# Remodelling an antibody interface with dihydrofolate reductase

The target was dihydrofolate reductase, or a domain of it: MAHVIGDRVRTLVDAPAGWPGAASFPAGTEGTVSGLPVKPSTDYGVVLDGDPDQLPASYEPDEITAAD

The starting binder was an antibody Fv: VH: QVQLVQSGAEVKKPGASVKVSCKASGYQFAAYDLNWMRQAPGQGLEWMGWIIPHKPITKYADKFQGRVTFTLDTSISTAYMELSRLRSDDTAVYYCARIKWTYLAADYWGQGTLVTVSS VL: DVVMTQSPLSLPVTLGQPASISCRSSQSLLDSDGYTFLHWYLQKPGQSPQLLIYKVSNRFSGVPDRFSGSGSGTDFTLKISRVEAEDVGVYYCMQYSDGTYTFGQGTKLEIK

Predicted structure:
């Protein structure tokens, strides 16, 4: 599925805490597409709901799906 | 292709500093963490620390705390590692590698930068 | 800090035969959320390390299916079902826990 910046997505994989004390986000977490793939990578940048640091995290196309 | 291209080999004297660059292409630089590792001649791999673009956020291995600094220039997708107060046992090949957040593993590595520290 | 111990450190293998490399951690790598961040790398002669297996058993893109990983807790294994000449190099396990990464000391695989 192709996504555009601003799209609402839901993760299909867990996002572990990246450092001690960081938030972790289970599969099913919603987020917003913040960046599009840069060839040859197919990964999207996604900012997950509830991330206090608002970090873009990388997700492959099959690791996310449209929310709703 | 995803690439991490590092700066060229350096020869330094004890007590000096070295700054190694790592230029990324072919992916969204801000959406991945970067690790720095080193490998002394004939030895295994040693983790030095990581940096997360954005704020940034850094972690240094205890062995290097106080001697190493990681920085970024996101406008040119480039990370830097600076190691100060060099000793002869800092002679090594230094690597940058990107980290995929969902599995916290270094998936693509730079070609390595040989730093030689000798009197 | 978590110490990773590999065995054997030197592994001569006949072409076409299986190979097995062990990695043991000084403490369990199963975190409180049920994740295990144990990865395997191959460093071919003169090259940078390349990722083979992530999170114990997942093959990285482009890695042949003759490579497999298994294990849990403190004991992990990398297996090569039939060694090929291109498999020569040094294999490292690597773990992540609590903000830090550590490597095993490496296993040198050679064709005898």
């Amino acid at each position: 599925m192709a996504h555009v910046i601003g799209d609402r997505v839901r993760t299909l994989v867990d996002a572990p805490a990246g450092w001690p004390g960081a938030a972790s986000f289970p599969a099913g977490t919603e987020g917003t597409v913040s960046g599009l793939p840069v060839k040859p990578s197919t990964d999207y940048g996604v900012v997950l709901d509830g991330d206090p640091d608002q970090l873009p995290a990388s997700y492959e196309p099959d690791e996310i799906t449209a929310a709703d | 292709q995803v690439q991490l291209v590092q700066s060229g080999a350096e020869v330094k004297k004890p007590g000096a500093s070295v700054k190694v660059s790592c230029k990324a292409s072919g992916y969204q630089f801000a959406a991945y963490d970067l690790n720095w590792m080193r490998q002394a001649p004939g030895q295994g791999l040693e983790w030095m620390g990581w940096i997360i673009p954005h704020k940034p956020i850094t972690k240094y291995a205890d062995k290097f705390q106080g001697r190493v600094t990681f920085t970024l220039d996101t406008s040119i997708s480039t990370a830097y590692m600076e190691l100060s107060r060099l000793r002869s046992d800092d002679t090594a090949v230094y690597y940058c590698a990107r980290i995929k957040w969902t599995y916290l593993a270094a998936d693509y590595w730079g070609q390595g930068t040989l730093v030689t520290v000798s009197s | 800090d978590v110490v990773m111990t590999q065995s054997p450190l030197s592994l001569p293998v006949t072409l076409g035969q299986p190979a097995s490399i062990s990695c043991r951690s000084s403490q369990s790598l199963l975190d409180s959320d049920g994740y295990t961040f144990l990865h395997w790398y191959l460093q071919k002669p003169g090259q940078s390390p390349q990722l083979l297996i992530y999170k114990v058993s997942n093959r990285f893109s482009g890695v042949p299916d003759r490579f497999s990983g298994s294990g849990s807790g403190t004991d992990f294994t990398l297996k090569i079902s039939r060694v090929e000449a291109e498999d020569v190099g040094v294999y490292y396990c690597m773990q992540y826990s609590d903000g830090t990464y550590t490597f095993g000391q490496g296993t040198k695989l050679e064709i005898k």

Antibody residues are labelled heavy or light, and numbering runs sequentially along each chain.

The site centred on the target strand from Ala57 to Tyr59, where heavy CDR1 made a backbone hydrogen bond with Ser58. Around it the target offered nonpolar surfaces at Pro16, Trp19 and Leu55, and carboxylates at Asp43, Asp53, Glu60 and Glu63. The heavy chain made most of the contacts, while the light chain met the target loop from Asp14 to Gly18.

All structures and outcomes came from computation, and none was measured experimentally. Each round modified the incumbent, the best design so far, and was judged against it.

## Round 1: heavy Arg103

With arginine in place of heavy Tyr103, predicted affinity increased greatly. The tyrosine had found no stable partner, whereas arginine formed salt bridges with target Glu60 and Glu63, and heavy Trp101 gained packing against target Pro16 and Phe25. A long, positive side chain probably suited this acidic patch. The variant became the incumbent.

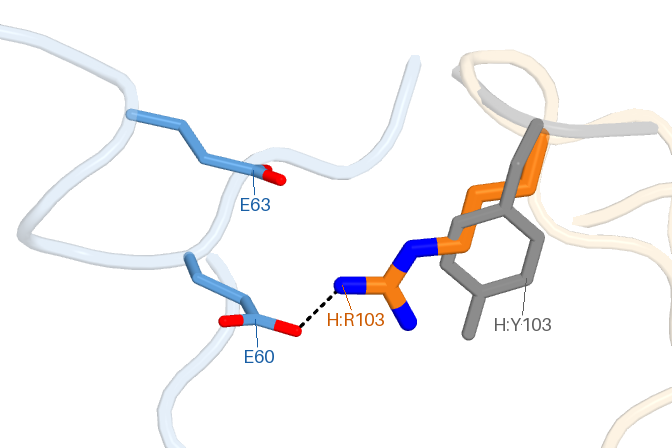
Arginine (orange) in place of heavy Tyr103 (gray), with target Glu60 and Glu63 in blue. Here and below, any dashes link polar atoms that lie close in one sampled model; the description keeps to bonds found in a majority of the models.

## Round 2: heavy Ala32 and Arg102, light Gly35

Alanine in place of heavy Tyr32, arginine in place of heavy Thr102 and glycine in place of light Tyr35 ranked far lower. No reliable pose emerged, so the new contacts were unknown. The heavy and light tyrosines had hydrogen-bonded to target Asp43 and Asp14 respectively, and the threonine had lain against target Val13 and Tyr59. Disturbing any of these could have been costly.

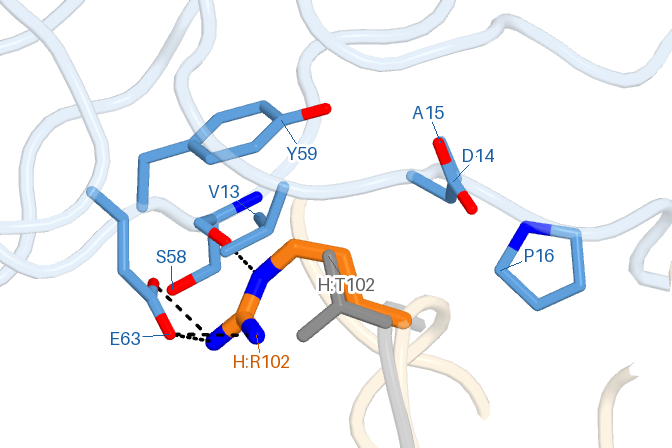
Arginine in place of heavy Thr102, with target Val13, Tyr59 and their neighbours.

## Round 3: heavy Trp26

Tryptophan in place of heavy Gly26 left the ranking essentially unchanged, and the incumbent stayed. The ring rested on target Pro40, and the backbone still bonded to Ser41. Salt bridges from heavy Lys100 to target Asp43 and heavy Arg103 to target Glu60 disappeared, perhaps offsetting the added packing.

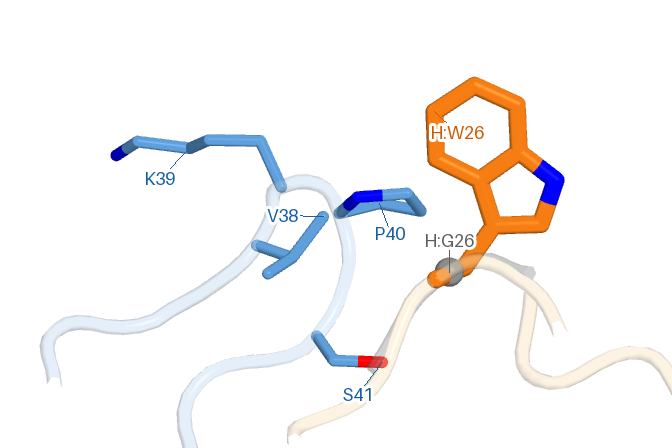
Tryptophan in place of heavy Gly26, with target Val38 through Ser41.

## Round 4: heavy Ile30 and Thr31, light Gln96

Isoleucine in place of heavy Ala30, threonine in place of heavy Ala31 and glutamine in place of light Tyr96 improved the modelled interface, and all were carried forward. Isoleucine settled against target Pro56, which alanine had only grazed. Threonine kept the backbone bond to target Ser58 while extending its packing to Pro56 and Ala57, and glutamine preserved the bond to the target Gly18 backbone.

Modestly larger side chains plausibly filled spare room, outweighing a lost salt bridge between heavy Arg103 and target Glu63, though no replacement was tested alone.

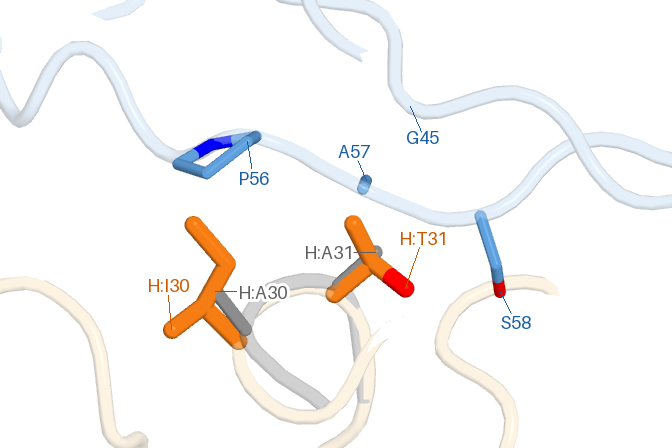
Isoleucine and threonine in place of heavy Ala30 and Ala31, with target Gly45 and Pro56 through Ser58.

## Round 5: heavy Trp26 and Thr33

Tryptophan in place of heavy Gly26, now with threonine in place of heavy Asp33, outperformed the incumbent in silico and succeeded it. Tryptophan again covered target Pro40, while heavy position 33 made no persistent contact before or after. Heavy Tyr32 and Lys100 gained hydrogen bonds to target Ser58, and heavy His54 to the target Gln54 backbone, although salt bridges to target Asp43 and Glu60 were lost.

Since tryptophan alone had been neutral, threonine may have helped indirectly, but the background had also changed since that test.

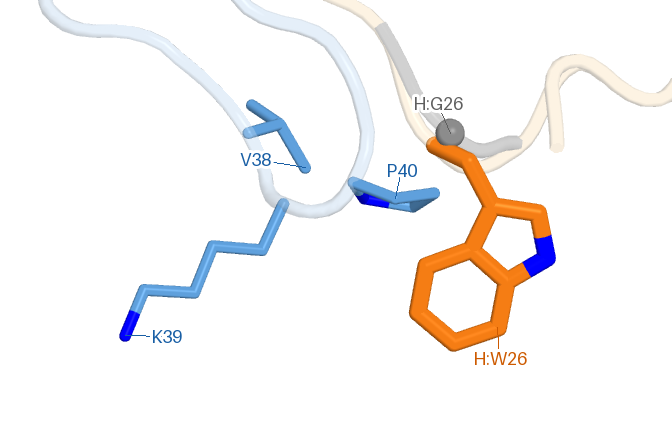
Tryptophan in place of heavy Gly26, with target Val38, Lys39 and Pro40.

## Round 6: light Arg99

Arginine in place of light Gly99 was predicted to impair binding. It lay along target Gly18, Trp19 and Pro20, which glycine had scarcely reached. However, heavy Ile57 lost target Trp19, light Asp98 lost target Pro20, and heavy His54 lost its hydrogen bond. The added bulk apparently displaced useful contacts.

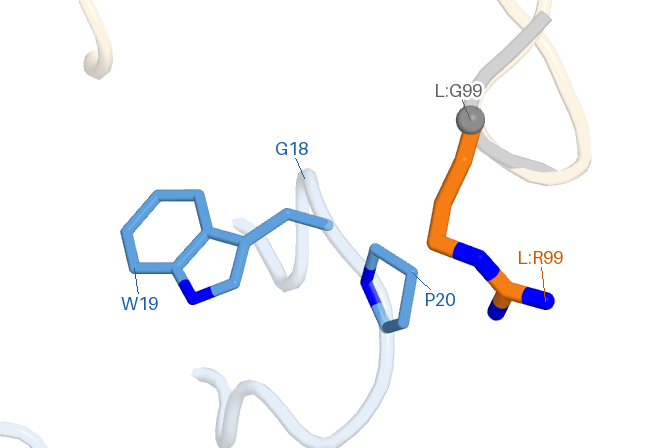
Arginine in place of light Gly99, with target Gly18, Trp19 and Pro20.

## Round 7: heavy Gly103 and His104, light Lys33

With glycine in place of heavy Arg103, histidine in place of heavy Leu104 and lysine in place of light Asp33, the modelled interface deteriorated sharply. Histidine failed to reproduce leucine's nonpolar fit against target Pro16 and Gly18, while the other two positions remained marginal contacts. Heavy Thr31 and Lys100 also lost their bonds to the target Ser58 backbone, suggesting a disturbance that reached the centre.

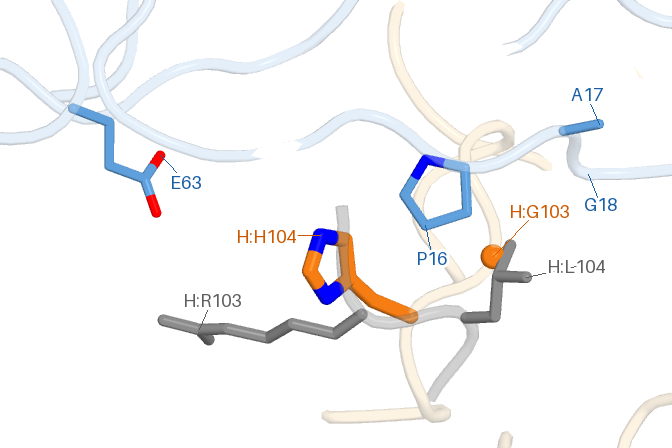
Glycine and histidine in place of heavy Arg103 and Leu104, with target Pro16 through Gly18 and Glu63.

## Round 8: heavy Gly32 and Phe103

Glycine in place of heavy Tyr32 and phenylalanine in place of heavy Arg103 underperformed badly in silico. Neither new residue held onto the target. The tyrosine's hydrogen bonds to target Asp43 and Ser58 vanished, as did the neighbouring backbone bond from heavy Thr31. Arginine had by now only brushed target Glu63, but its charge may still have mattered at a distance.

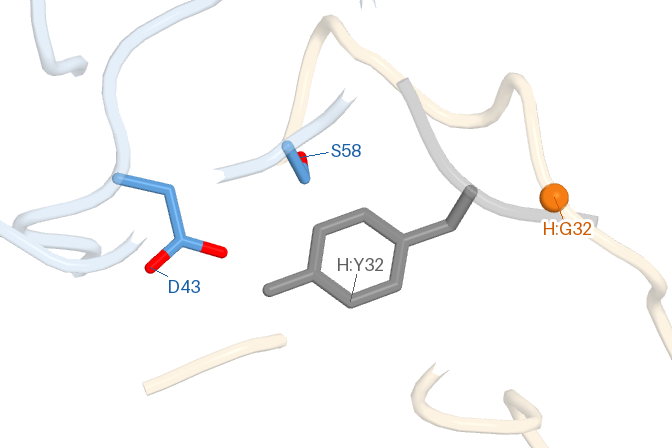
Glycine in place of heavy Tyr32, with target Asp43 and Ser58.

## Round 9: heavy Thr100 and Arg102

Threonine in place of heavy Lys100 and arginine in place of heavy Thr102 decreased predicted affinity steeply. Lysine had bonded to target Ser58 and Glu63, and the shorter threonine reached neither. Arginine took over both partners while keeping contact with target Val13 and Tyr59, but heavy Trp101 lost its hold on target Pro16, and heavy Thr31 its backbone bond. Delivering the charge from another position seemingly unsettled its neighbours.

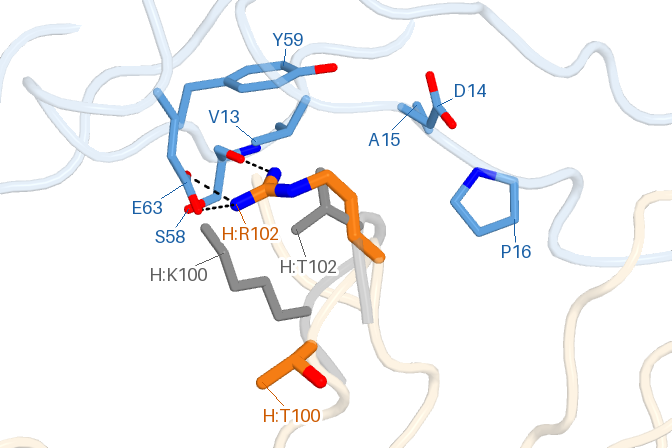
Threonine and arginine in place of heavy Lys100 and Thr102, with target residues including Pro16, Ser58 and Glu63.

## Round 10: heavy Leu54

Leucine in place of heavy His54 made little difference to predicted binding and was not kept. It retained contact with target Pro56 but gave up Leu55 and the hydrogen bond to Gln54, while light Tyr35 picked up target Pro16. The histidine's bond therefore looked dispensable.

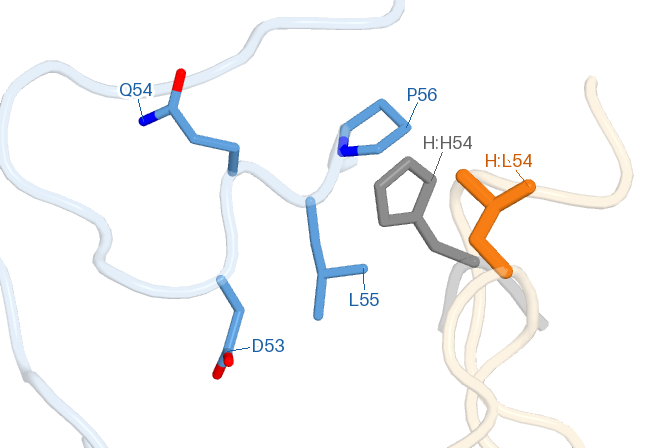
Leucine in place of heavy His54, with target Asp53 through Pro56.

## Round 11: light Gln33

Glutamine in place of light Asp33 ranked about level with the incumbent, which stayed. The longer side chain turned a glancing contact with target Ser24 into a hydrogen bond. Such a peripheral bond may be worth little more than the bonds to water it replaces.

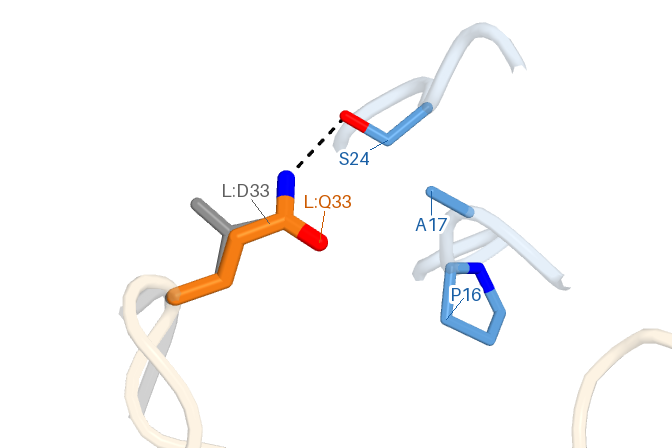
Glutamine in place of light Asp33, with target Pro16, Ala17 and Ser24.

## Round 12: heavy Tyr31, light Phe98 and Leu99

Tyrosine in place of heavy Thr31, phenylalanine in place of light Asp98 and leucine in place of light Gly99 were predicted to impair binding severely. Tyrosine reached target Gly35, Tyr44 and Gly45 but forfeited the backbone bond to Ser58. Phenylalanine lost aspartate's contact with target Pro20, while leucine covered Gly18 through Pro20. The larger residues may have pushed the loops out of register.

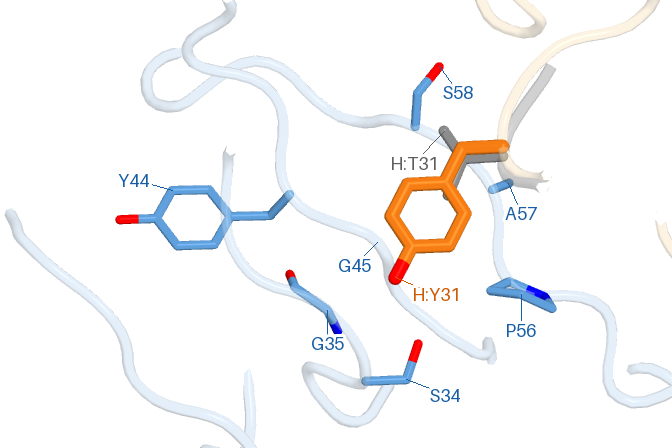
Tyrosine in place of heavy Thr31, with target residues including Gly35, Tyr44 and Ser58.

## Round 13: heavy Phe28 and Ala31, light Glu98

A variant with phenylalanine in place of heavy Gln28, alanine in place of heavy Thr31 and glutamate in place of light Asp98 ranked much lower. Phenylalanine found packing around target Tyr44 but could not supply glutamine's hydrogen bonds to the Leu36 and Asp43 backbones. Glutamate still touched target Pro20. Alanine lacked the bond to target Ser58 that it had made in the starting design, hinting that the loop had shifted.

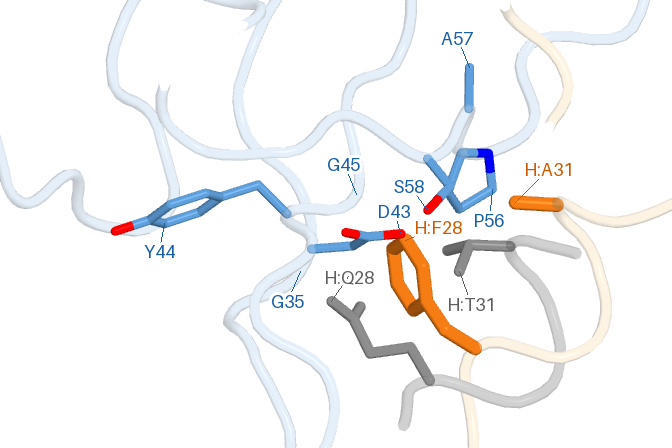
Phenylalanine and alanine in place of heavy Gln28 and Thr31, with target residues including Asp43, Tyr44 and Ser58.

## Round 14: heavy Met30 and Asn32, light Leu96

With methionine in place of heavy Ile30, asparagine in place of heavy Tyr32 and leucine in place of light Gln96, predicted affinity decreased greatly. Methionine let go of target Pro56, and asparagine bonded to target Ser58 but not Asp43. Leucine, having no polar side-chain group, lost the bond to target Gly18. Each surrendered something, so the cost could not be assigned to one.

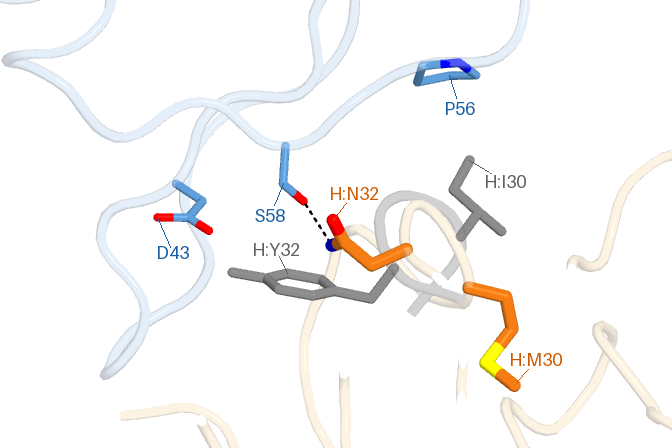
Methionine and asparagine in place of heavy Ile30 and Tyr32, with target Asp43, Pro56 and Ser58.

## Round 15: heavy Trp27, Phe102 and Asn103

Tryptophan in place of heavy Tyr27, phenylalanine in place of heavy Thr102 and asparagine in place of heavy Arg103 underperformed by a wide margin in silico. Phenylalanine traded target Val13 for Ala15 and Pro16, while the other two positions lost their faint contacts. Heavy Trp26 and Gln28 lost bonds to target Ser41 and Asp43 respectively. A disturbed heavy CDR1 and the missing positive charge could both have contributed.

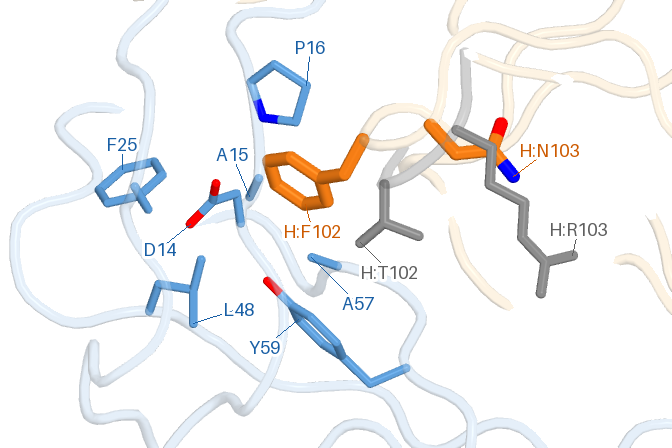
Phenylalanine and asparagine in place of heavy Thr102 and Arg103, with target residues including Ala15, Pro16 and Tyr59.

## Round 16: heavy Lys27 and Arg57, light Glu37

Given lysine in place of heavy Tyr27, arginine in place of heavy Ile57 and glutamate in place of light Phe37, the modelled interface deteriorated severely. Lysine leaned on target Val38, and arginine exchanged packing on target Trp19 for a salt bridge with Asp53. Glutamate put a charge against nonpolar target Pro16, probably a poor substitute for an aromatic ring. The backbone bond from heavy Thr31 to target Ser58 also broke.

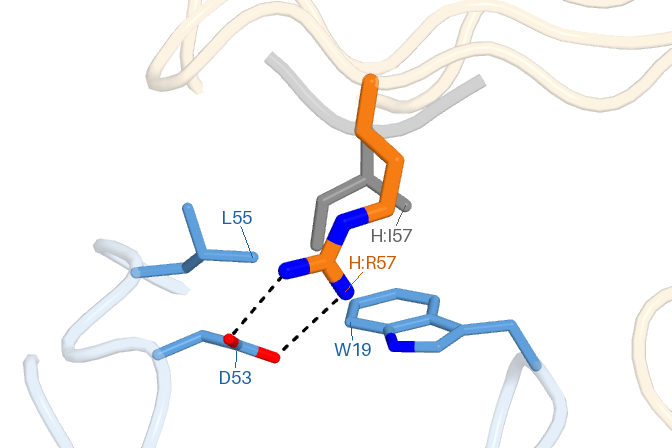
Arginine in place of heavy Ile57, with target Trp19, Asp53 and Leu55.

## The final design

The best design was the incumbent from round 5: VH: QVQLVQSGAEVKKPGASVKVSCKASWYQFITYTLNWMRQAPGQGLEWMGWIIPHKPITKYADKFQGRVTFTLDTSISTAYMELSRLRSDDTAVYYCARIKWTRLAADYWGQGTLVTVSS VL: DVVMTQSPLSLPVTLGQPASISCRSSQSLLDSDGYTFLHWYLQKPGQSPQLLIYKVSNRFSGVPDRFSGSGSGTDFTLKISRVEAEDVGVYYCMQQSDGTYTFGQGTKLEIK

It carried heavy Trp26, Ile30, Thr31, Thr33 and Arg103 with light Gln96. It ranked far higher than the start, and its interface was modelled with confidence.

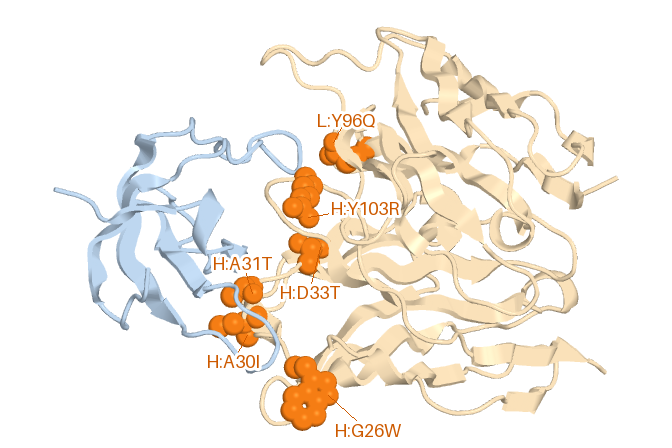
The final complex, with the target pale blue, the antibody pale orange and the replaced side chains as orange spheres.

## What this target wants

The predictions favored a hydrogen-bond network around target Ser58, built from the backbone of a compact residue at heavy 31, tyrosine at heavy 32 and lysine at heavy 100. Glutamines at heavy 28 and light 96 secured the target backbone elsewhere. They also favored arginine at heavy 103 near the target's glutamates, the only single replacement to give a large gain, although its salt bridges did not persist.

Around this core, the preferred designs matched nonpolar surfaces. Heavy Ile30 met target Pro56, and heavy Trp50, Ile52 and Ile57 met target Trp19. Heavy Trp101, heavy Leu104 and light Phe37 surrounded target Pro16, while the small heavy Thr102 fitted against target Val13 and Tyr59. Heavy 26, heavy 54 and light 33 each tolerated an alternative.

The predictions argued against bulk at light 99 and, from combined replacements only, against shrinking heavy 32, placing large residues at heavy 31 or 102, or charging the nonpolar contacts. Extra contacts did not rescue any variant that lost the backbone bond between heavy 31 and target Ser58.